A tryptophan on a loop, with prolines and arginines nearby, is the most distinctive residue of this site on a molybdopterin-binding oxidoreductase from Fodinicola feengrottensis.

The target sequence, possibly one domain of the protein: MRTIRFLALSAAAVATAAALSSAAAPTAAAPATPAHQWCKGGAVISGNVSRPGCASAASLAKLAQKTVTVTFSSSAGNQTHTFSGPLLLDVITAAKPRFPSTVKNVQLRYAVLATGSDDYQATVAWGEFDPKFAGKQILVATKQDGVALAMPRLVVPGDTAGGRYVSDVVSLRLGRPFL

The starting design, a 73-residue helical minibinder: DEEEEQIAFFDYAEKWLPRFPPEGAEKLRRFRSKFYRVRAASGSSPAGKKEMREIQYEAVREFDRLSELLQRQ

This is the structural model for those sequences.
Amino acid sequence: MRTIRFLALSAAAVATAAALSSAAAPTAAAPATPAHQWCKGGAVISGNVSRPGCASAASLAKLAQKTVTVTFSSSAGNQTHTFSGPLLLDVITAAKPRFPSTVKNVQLRYAVLATGSDDYQATVAWGEFDPKFAGKQILVATKQDGVALAMPRLVVPGDTAGGRYVSDVVSLRLGRPFL
Amino acid sequence: DEEEEQIAFFDYAEKWLPRFPPEGAEKLRRFRSKFYRVRAASGSSPAGKKEMREIQYEAVREFDRLSELLQRQ
């Protein structure tokens, strides 16, 4: 009558199970994605284009230059800046967009995804910057306030807030945001 | 210059080949091999430069496709 010694080994088995979880953690051996950051000083143009590649600082400088002065809101208050660079329309057009010819105005289904070096992203629809439609003078700016930018910046005139002014653009991808 | 940018692409893509499916990695290796063969044979001529450019277009498209596949994993 009365005394069952309980085995304390059950607590040791719990500690052994905790050690197995740490071995599965290191599966992130490579960077998250390639991100198309091979284009030094410029942005990779990709997606539904027949001439994908690097829109380098030299390539951007060969396109017609536009200058716009814009005001946008930020957490630091209203910001007024002068930007210079080629139109986004001209940058993408140089890469030769591939639009299916069997759909009327099919380009209106497409957008450009701009990606910054910190993975920040914003989208502009084709119809926003096509002169046949909204015709916004959206720039891939290479200068800000008279100073050459190390990397291009997206400029979206008419936006109230600055959230689409993507800094350090490394990628401009033409695609359909939906199927 | 354009050739320097083309070489920068292939050097960058080489770093990613182990992460891609074997068939895609091999296709990129073939594009790189063809690029350098054309460069050696005719890289200073207008026709050779055009061919090098077209090879790079196909290689960038394949790299873009493979990068998208990797991102979904």
């Amino acid at each position: 009558m009365r005394t069952i010694r309980f085995l304390a080994l059950s607590a040791a088995a719990v500690a052994t199970a905790a050690a197995l979880s740490s071995a599965a953690a290191p599966t992130a051996a490579a960077p998250a994605t390639p991100a198309h950051q091979w284009c030094k000083g410029g942005a990779v143009i990709s997606g539904n284009v027949s001439r994908p590649g690097c829109a380098s600082a030299a390539s951007l400088a060969k396109l017609a230059q536009k200058t716009v002065t814009v005001t946008f809101s930020s957490s630091a208050g209203n910001q007024t800046h002068t930007f210079s660079g080629p139109l986004l329309l001209d940058v993408i057009t140089a890469a030769k967009p591939r639009f299916p010819s069997t759909v009327k105005n099919v380009q209106l289904r497409y957008a450009v995804l701009a990606t910054g070096s910190d993975d920040y992203q914003a989208t502009v629809a084709w119809g926003e910057f096509d002169p046949k439609f909204a015709g916004k003078q959206i720039l891939v700016a290479t200068k800000q306030d008279g100073v050459a930018l190390a990397m291009p910046r997206l400029v979206v005139p008419g936006d109230t807030a600055g959230g689409r002014y993507v800094s350090d653009v490394v990628s401009l991808r033409l695609g359909r945001p939906f199927l | 210059d354009e050739e320097e940018e083309q070489i920068a692409f292939f050097d960058y893509a080489e770093k990613w080949l182990p992460r891609f499916p074997p068939e895609g990695a091999e296709k990129l290796r073939r594009f790189r091999s063809k690029f350098y063969r054309v460069r050696a044979a005719s890289g200073s001529s207008p026709a050779g430069k055009k061919e090098m450019r077209e090879i790079q277009y196909e290689a960038v498209r394949e790299f873009d496709r493979l990068s998208e596949l990797l991102q979904r994993q």

All structures here are predicted, and every effect on binding is computed from them rather than measured. Binder helices 1 and 3 meet the target's Trp38, Pro34, Pro52 and Arg173. Each mutant is made from, and compared with, the incumbent, the best design so far. Mutated residues always belong to the binder, and the residues they touch belong to the target.

Q: Arg19 on helix 1 grazes target Ala29 and Ala30, and Gln56 on helix 3 grazes Trp38. What does tyrosine in place of each do?

A: The pair is predicted to improve binding and becomes the incumbent. The pose shifts, Tyr19 rests on Ala30 and Tyr56 on Trp38, and binder Glu5 trades its hydrogen bond to target Ser56 for one to the Cys54 backbone. Aromatic rings plausibly cover these nonpolar patches better, though neither can be credited alone.

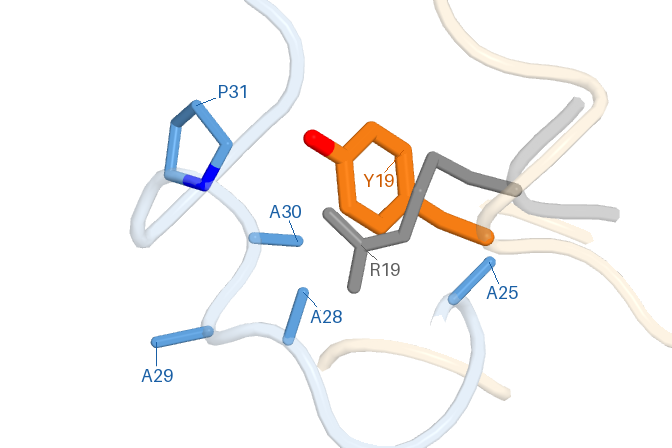
Tyrosine in place of Arg19 near target Ala29, Ala30 and Pro31, with the old side chain gray, the new one orange and target residues blue. In every panel, a dashed line is a polar contact in that particular model; the description keeps to bonds found in a majority of the models.

Q: Glu68 on helix 3 forms a salt bridge with target Arg173. What about glutamine in its place?

A: This mutant is expected to be a stronger binder and is carried forward. Gln68 lies against Arg173 without the charge pairing. Binder Asp64 already pairs with that arginine, so a second acid may be unnecessary.

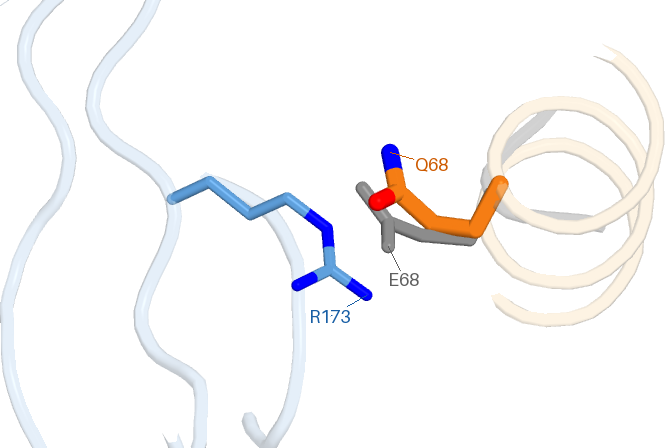
Glutamine in place of Glu68, beside target Arg173.

Q: Ile7 on helix 1 has no steady target contact. What happens with lysine in its place?

A: Predicted binding is essentially unchanged, and the incumbent stays. Lys7 also makes no lasting contact, which probably explains the indifference.

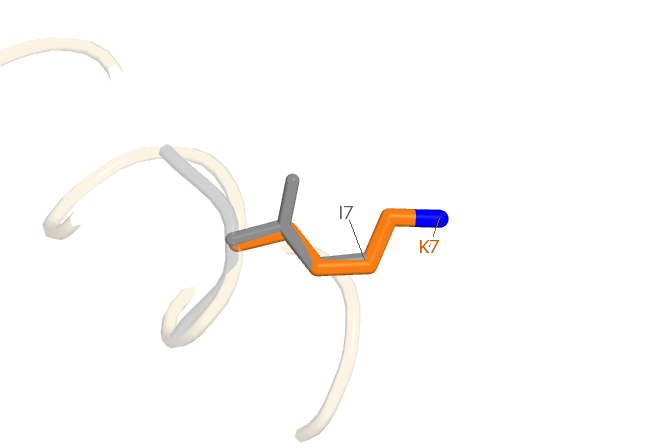
Lysine in place of Ile7, with no target residue close enough to draw.

Q: Tyr12 touches target Gln37 and Trp38, Tyr57 touches Arg51 and Pro52, Phe63 touches Pro34 and Trp38, and Leu70 touches Ala30. What follows from histidine, arginine, leucine and isoleucine in their respective places?

A: Together they are predicted to impair binding and are dropped. His12 hydrogen-bonds to the Pro34 and Ala35 backbone, but Arg57 brings positive charge near Arg51, Leu63 only skims Ala35 and Trp38, and Ile70 loses contact. Repulsion and thinner packing may outweigh the new bonds.

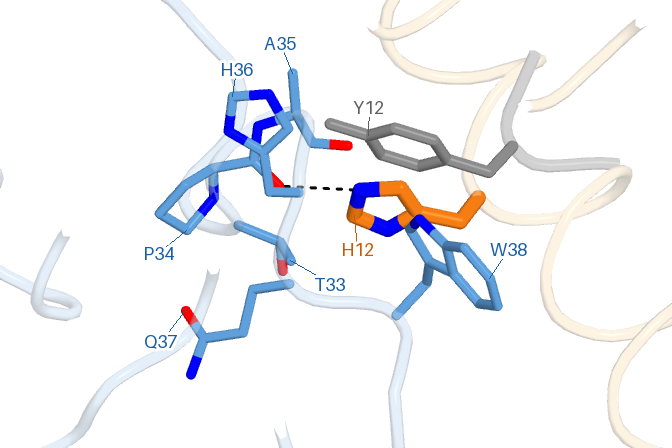
Histidine in place of Tyr12, by the target stretch from Thr33 to Trp38.

Q: In the incumbent's model, Tyr19 holds no steady contact, while Asp64 touches target Ser46 and pairs with Arg173. How does tryptophan in place of Tyr19 fare with phenylalanine in place of Asp64?

A: A much weaker binder is expected, so neither is kept. Trp19 reaches Ala29, and Phe64 meets Ala35, Trp38, Val44 and Ser46. However, the salt bridge disappears, as does binder Gln68's contact with Arg173. Leaving that arginine unpartnered is a plausible cost, though the mutations are not separated.

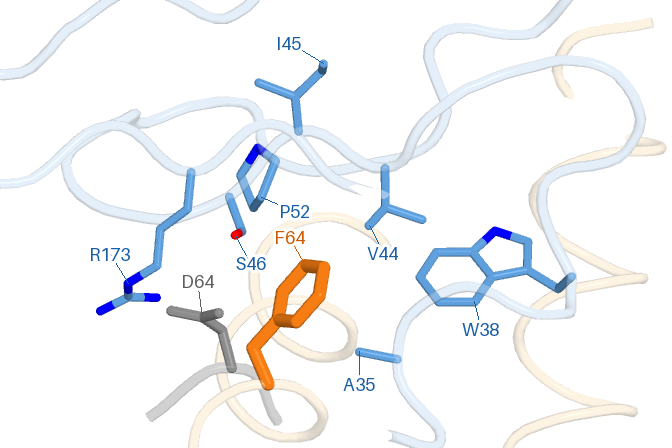
Phenylalanine in place of Asp64, among target Trp38, Val44, Ser46 and Arg173.

Q: Ala8 brushes target Trp38, Phe9 rests on it, Trp16 covers Pro31 and Pro34, and Arg72 has no steady partner. What if arginine, threonine, leucine and tryptophan take their respective places?

A: The set is predicted to impair binding severely and is discarded. The pose moves. Thr9 still touches Trp38, Leu16 retains only Pro34, and Arg8 and Trp72 make no steady contact. Shrinking two aromatic side chains probably leaves the target loop less well covered.

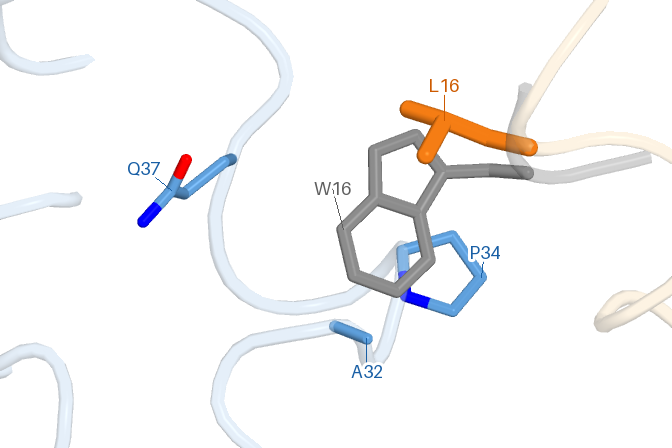
Leucine in place of Trp16 near target Ala32, Pro34 and Gln37, with the old binder laid onto the new pose.

Q: Glu23, Phe31 and Lys34 on binder helix 2 lack steady target contacts, and Gln71 on helix 3 just reaches target Thr33. What comes of alanine, leucine, arginine and glutamate in their respective places?

A: The combination is expected to be a stronger binder and takes over as incumbent. Glu71 settles against Thr33, and binder Arg72 gains a hydrogen bond to the target's Leu179 backbone. The helix 2 residues remain out of contact. The end of helix 3 may be better anchored, but no single mutation can claim the gain.

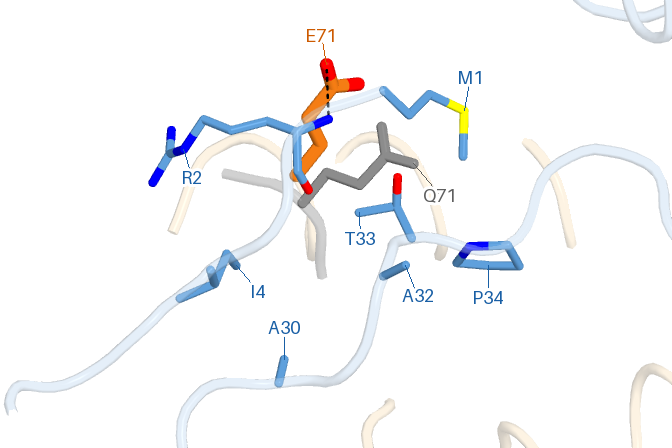
Glutamate in place of Gln71, near target Ala32, Thr33 and Pro34.

Q: Val60 on helix 3 sits against target Trp38 and Pro52. What does proline in its place do?

A: This one mutation is predicted to impair binding greatly, and valine stays. Pro60 touches the same residues, so the contacts do not explain the loss. Proline lacks a backbone amide hydrogen and probably distorts the helix.

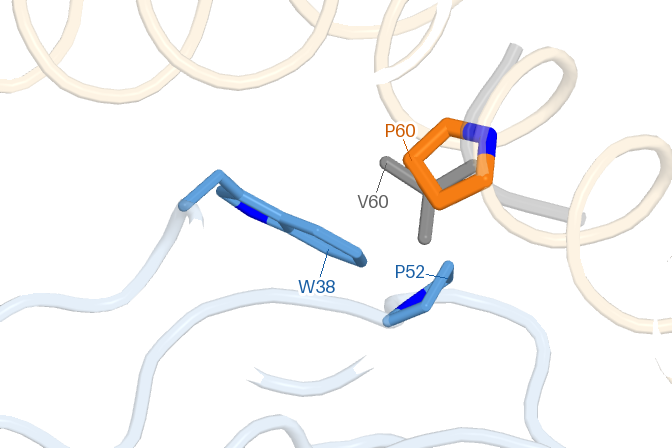
Proline in place of Val60, beside target Trp38 and Pro52.

Q: Arg61 hydrogen-bonds to the target's Ser50 backbone, touches Pro52 and lies near the like-charged Arg98. How does tyrosine in its place fare?

A: The mutant is expected to be a weaker binder and is set aside. Tyr61 leans on Arg98, the Ser50 bond and Pro52 contact vanish, and the pose shifts, with binder Tyr19 losing a contact with target Pro31. Those interactions seem worth more than relief from charge repulsion.

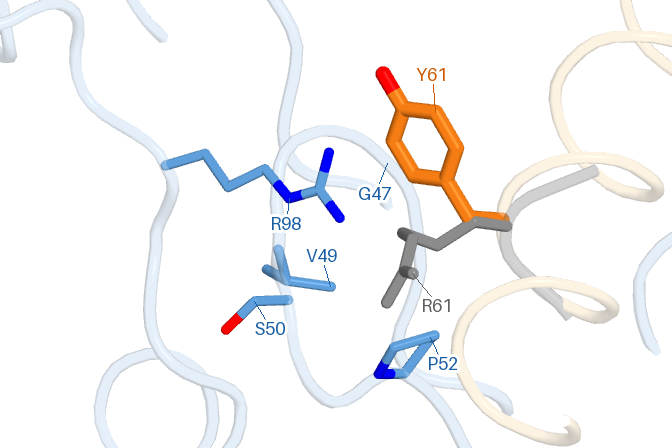
Tyrosine in place of Arg61, near target Ser50, Pro52 and Arg98.

Q: Glu5 touches target Cys54 and hydrogen-bonds to its backbone, while the terminal Gln73 has no steady contact. What about glutamine in place of Glu5 and isoleucine in place of Gln73?

A: These are predicted to impair binding, leaving the incumbent standing. Gln5 touches Cys54 without the hydrogen bond, and Ile73 finds no partner. Binder Glu71 and Arg72 also lose their holds on Thr33 and Leu179, so either end could be responsible.

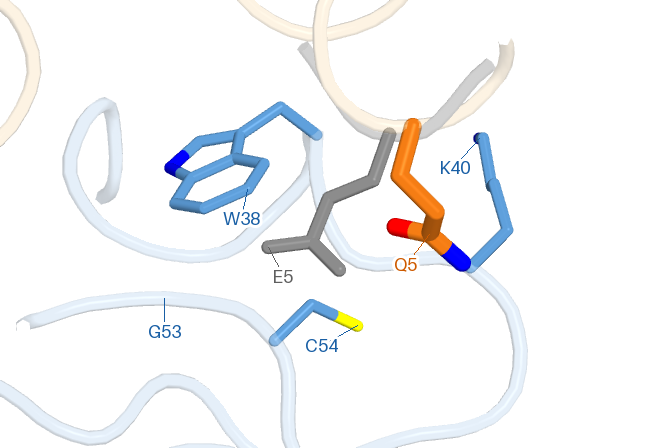
Glutamine in place of Glu5, near target Trp38, Lys40, Gly53 and Cys54.

Q: Phe9 touches target Trp38, and Phe63 touches both Pro34 and Trp38. What results from tyrosine in place of Phe9 and methionine in place of Phe63?

A: The expected result is a far weaker binder, which is not retained. Tyr9 stays on Trp38, but Met63 makes no steady contact, and binder Glu71 and Arg72 again let go. As with leucine earlier, position 63 seems to miss its ring, although neither replacement is tested alone.

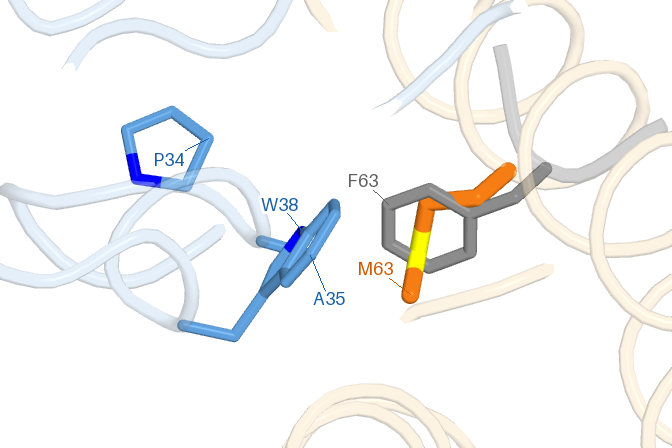
Methionine in place of Phe63, near target Pro34, Ala35 and Trp38.

Q: Ser67 on helix 3 touches target Pro34. What does leucine in its place do?

A: Binding is predicted to stay about level, so serine remains. Leu67 meets Ala35 and binder Tyr12 bonds to the Pro34 backbone, while binder Trp16, Phe63 and Glu71 lose contacts with Thr33 or Pro34. Gains and losses may cancel.

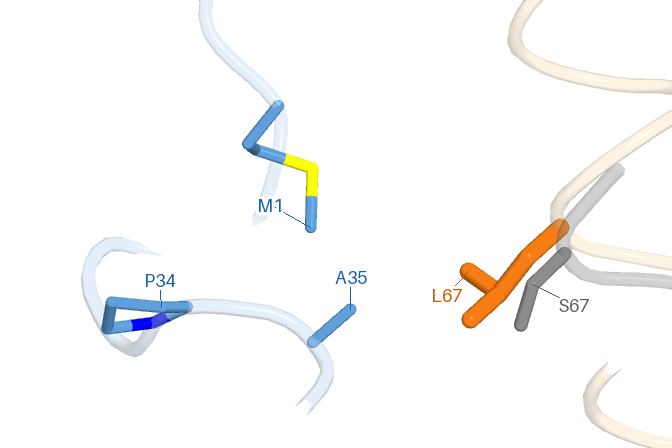
Leucine in place of Ser67, near target Met1, Pro34 and Ala35.

Q: Tyr57 touches target Arg51 and Pro52, Asp64 pairs with Arg173, Ser67 touches Pro34, and Glu71 touches Thr33. What if lysine, glutamate, methionine and proline take their respective places?

A: This mutant is predicted to impair binding sharply and is rejected. The model cannot place the binder reliably, so its contacts are unknown. Lysine near Arg51 and proline within helix 3 are suspects on chemical grounds only.

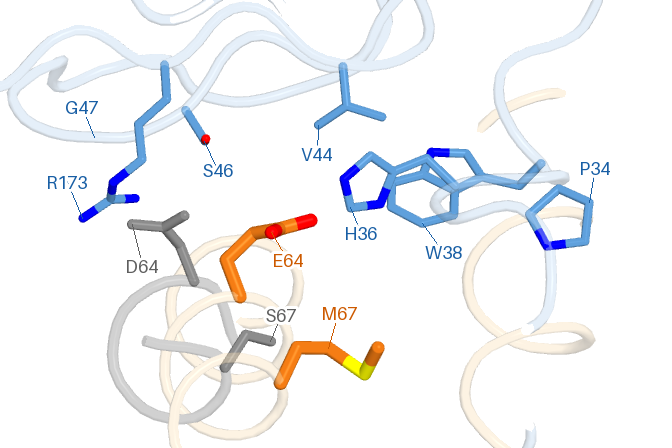
Glutamate in place of Asp64 and methionine in place of Ser67, with target Pro34, Trp38, Ser46 and Arg173.

Q: What about phenylalanine in place of Ser67, the neighbor of target Pro34?

A: It is expected to bind about as well as the incumbent, which stays. Phe67 finds no steady partner, binder Tyr12 bonds to the target's Ala32 backbone, and binder Glu71 leaves Thr33. Extra bulk here appears tolerated but unrewarded.

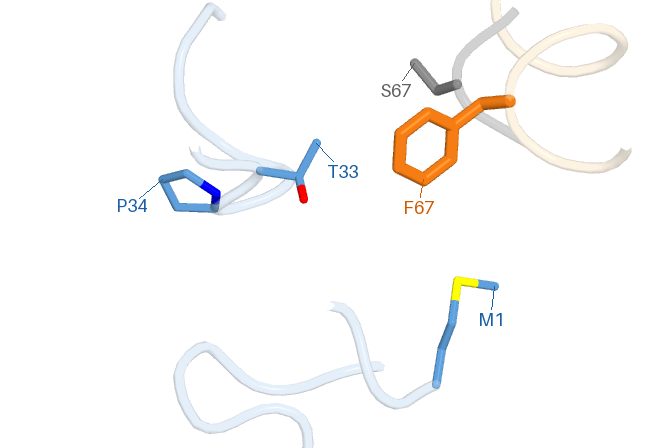
Phenylalanine in place of Ser67, near target Met1, Thr33 and Pro34.

Q: Tyr56 hydrogen-bonds to target Trp38 and touches Gly53, Tyr57 covers Arg51 and Pro52, Ser67 touches Pro34, and Gln68 touches Arg173. What follows from glutamine, leucine, phenylalanine and tryptophan in their respective places?

A: A much weaker binder is expected, and the incumbent holds. Gln56 only grazes Trp38 and Leu57 keeps just Arg51, while Phe67 and Trp68 retain the old partners. Binder Glu5 loses its Cys54 hydrogen bond. Since Phe67 alone is neutral, suspicion falls on the others, especially the lost tyrosines.

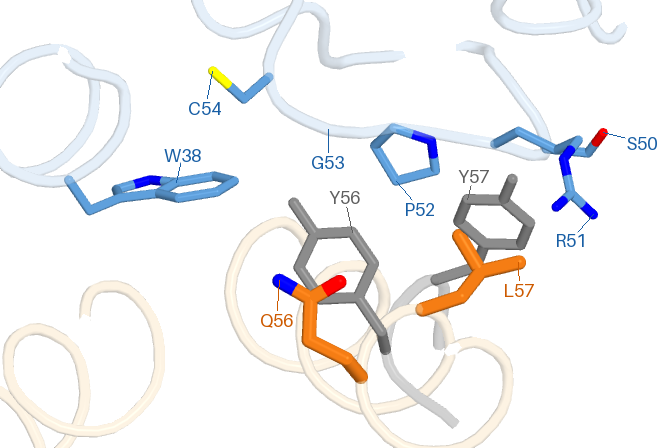
Leucine in place of Tyr57 and glutamine in place of Tyr56, near target Trp38, Arg51, Pro52 and Gly53.

The best design overall carries Tyr19, Ala23, Leu31, Arg34, Tyr56, Gln68 and Glu71. It is expected to be a far stronger binder than the start, and its interface is modelled with confidence.

Its sequence: DEEEEQIAFFDYAEKWLPYFPPAGAEKLRRLRSRFYRVRAASGSSPAGKKEMREIYYEAVREFDRLSQLLERQ

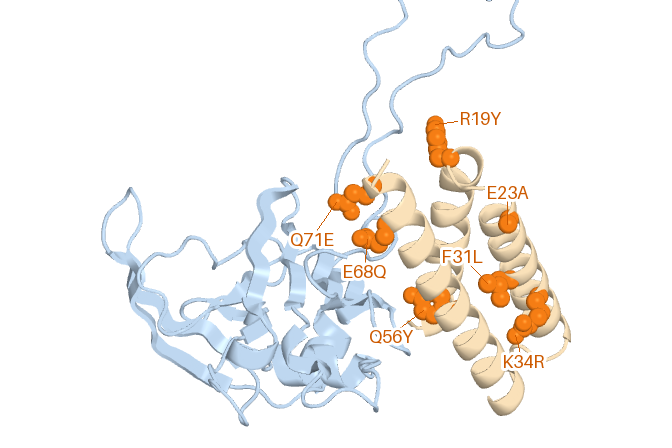
The final complex, with the target pale blue, the binder pale orange and side chains that differ from the start as orange spheres.

The predictions favor aromatic cover for the target's tryptophan and prolines: binder Phe9, Tyr12, Tyr56 and Phe63 around Trp38, Trp16 and Tyr19 along the loop from Pro31, and Tyr57 over Arg51 and Pro52. Much of this evidence comes from grouped mutations. Binder Val60 supplies compact nonpolar packing against Trp38 and Pro52.

Among polar positions, they favor an acid at binder position 64 and neutral glutamine at 68 for target Arg173. Binder Glu5, Arg61 and Arg72 bond to the target backbone at Cys54, Ser50 and Leu179, and Glu71 rests on Thr33. Lysine at position 7 and bulk at 67 bring no predicted gain. The models argue against proline within helix 3, tyrosine at 61 and, less certainly, positive charge at 57 or replacing the interface rings with nonaromatic side chains.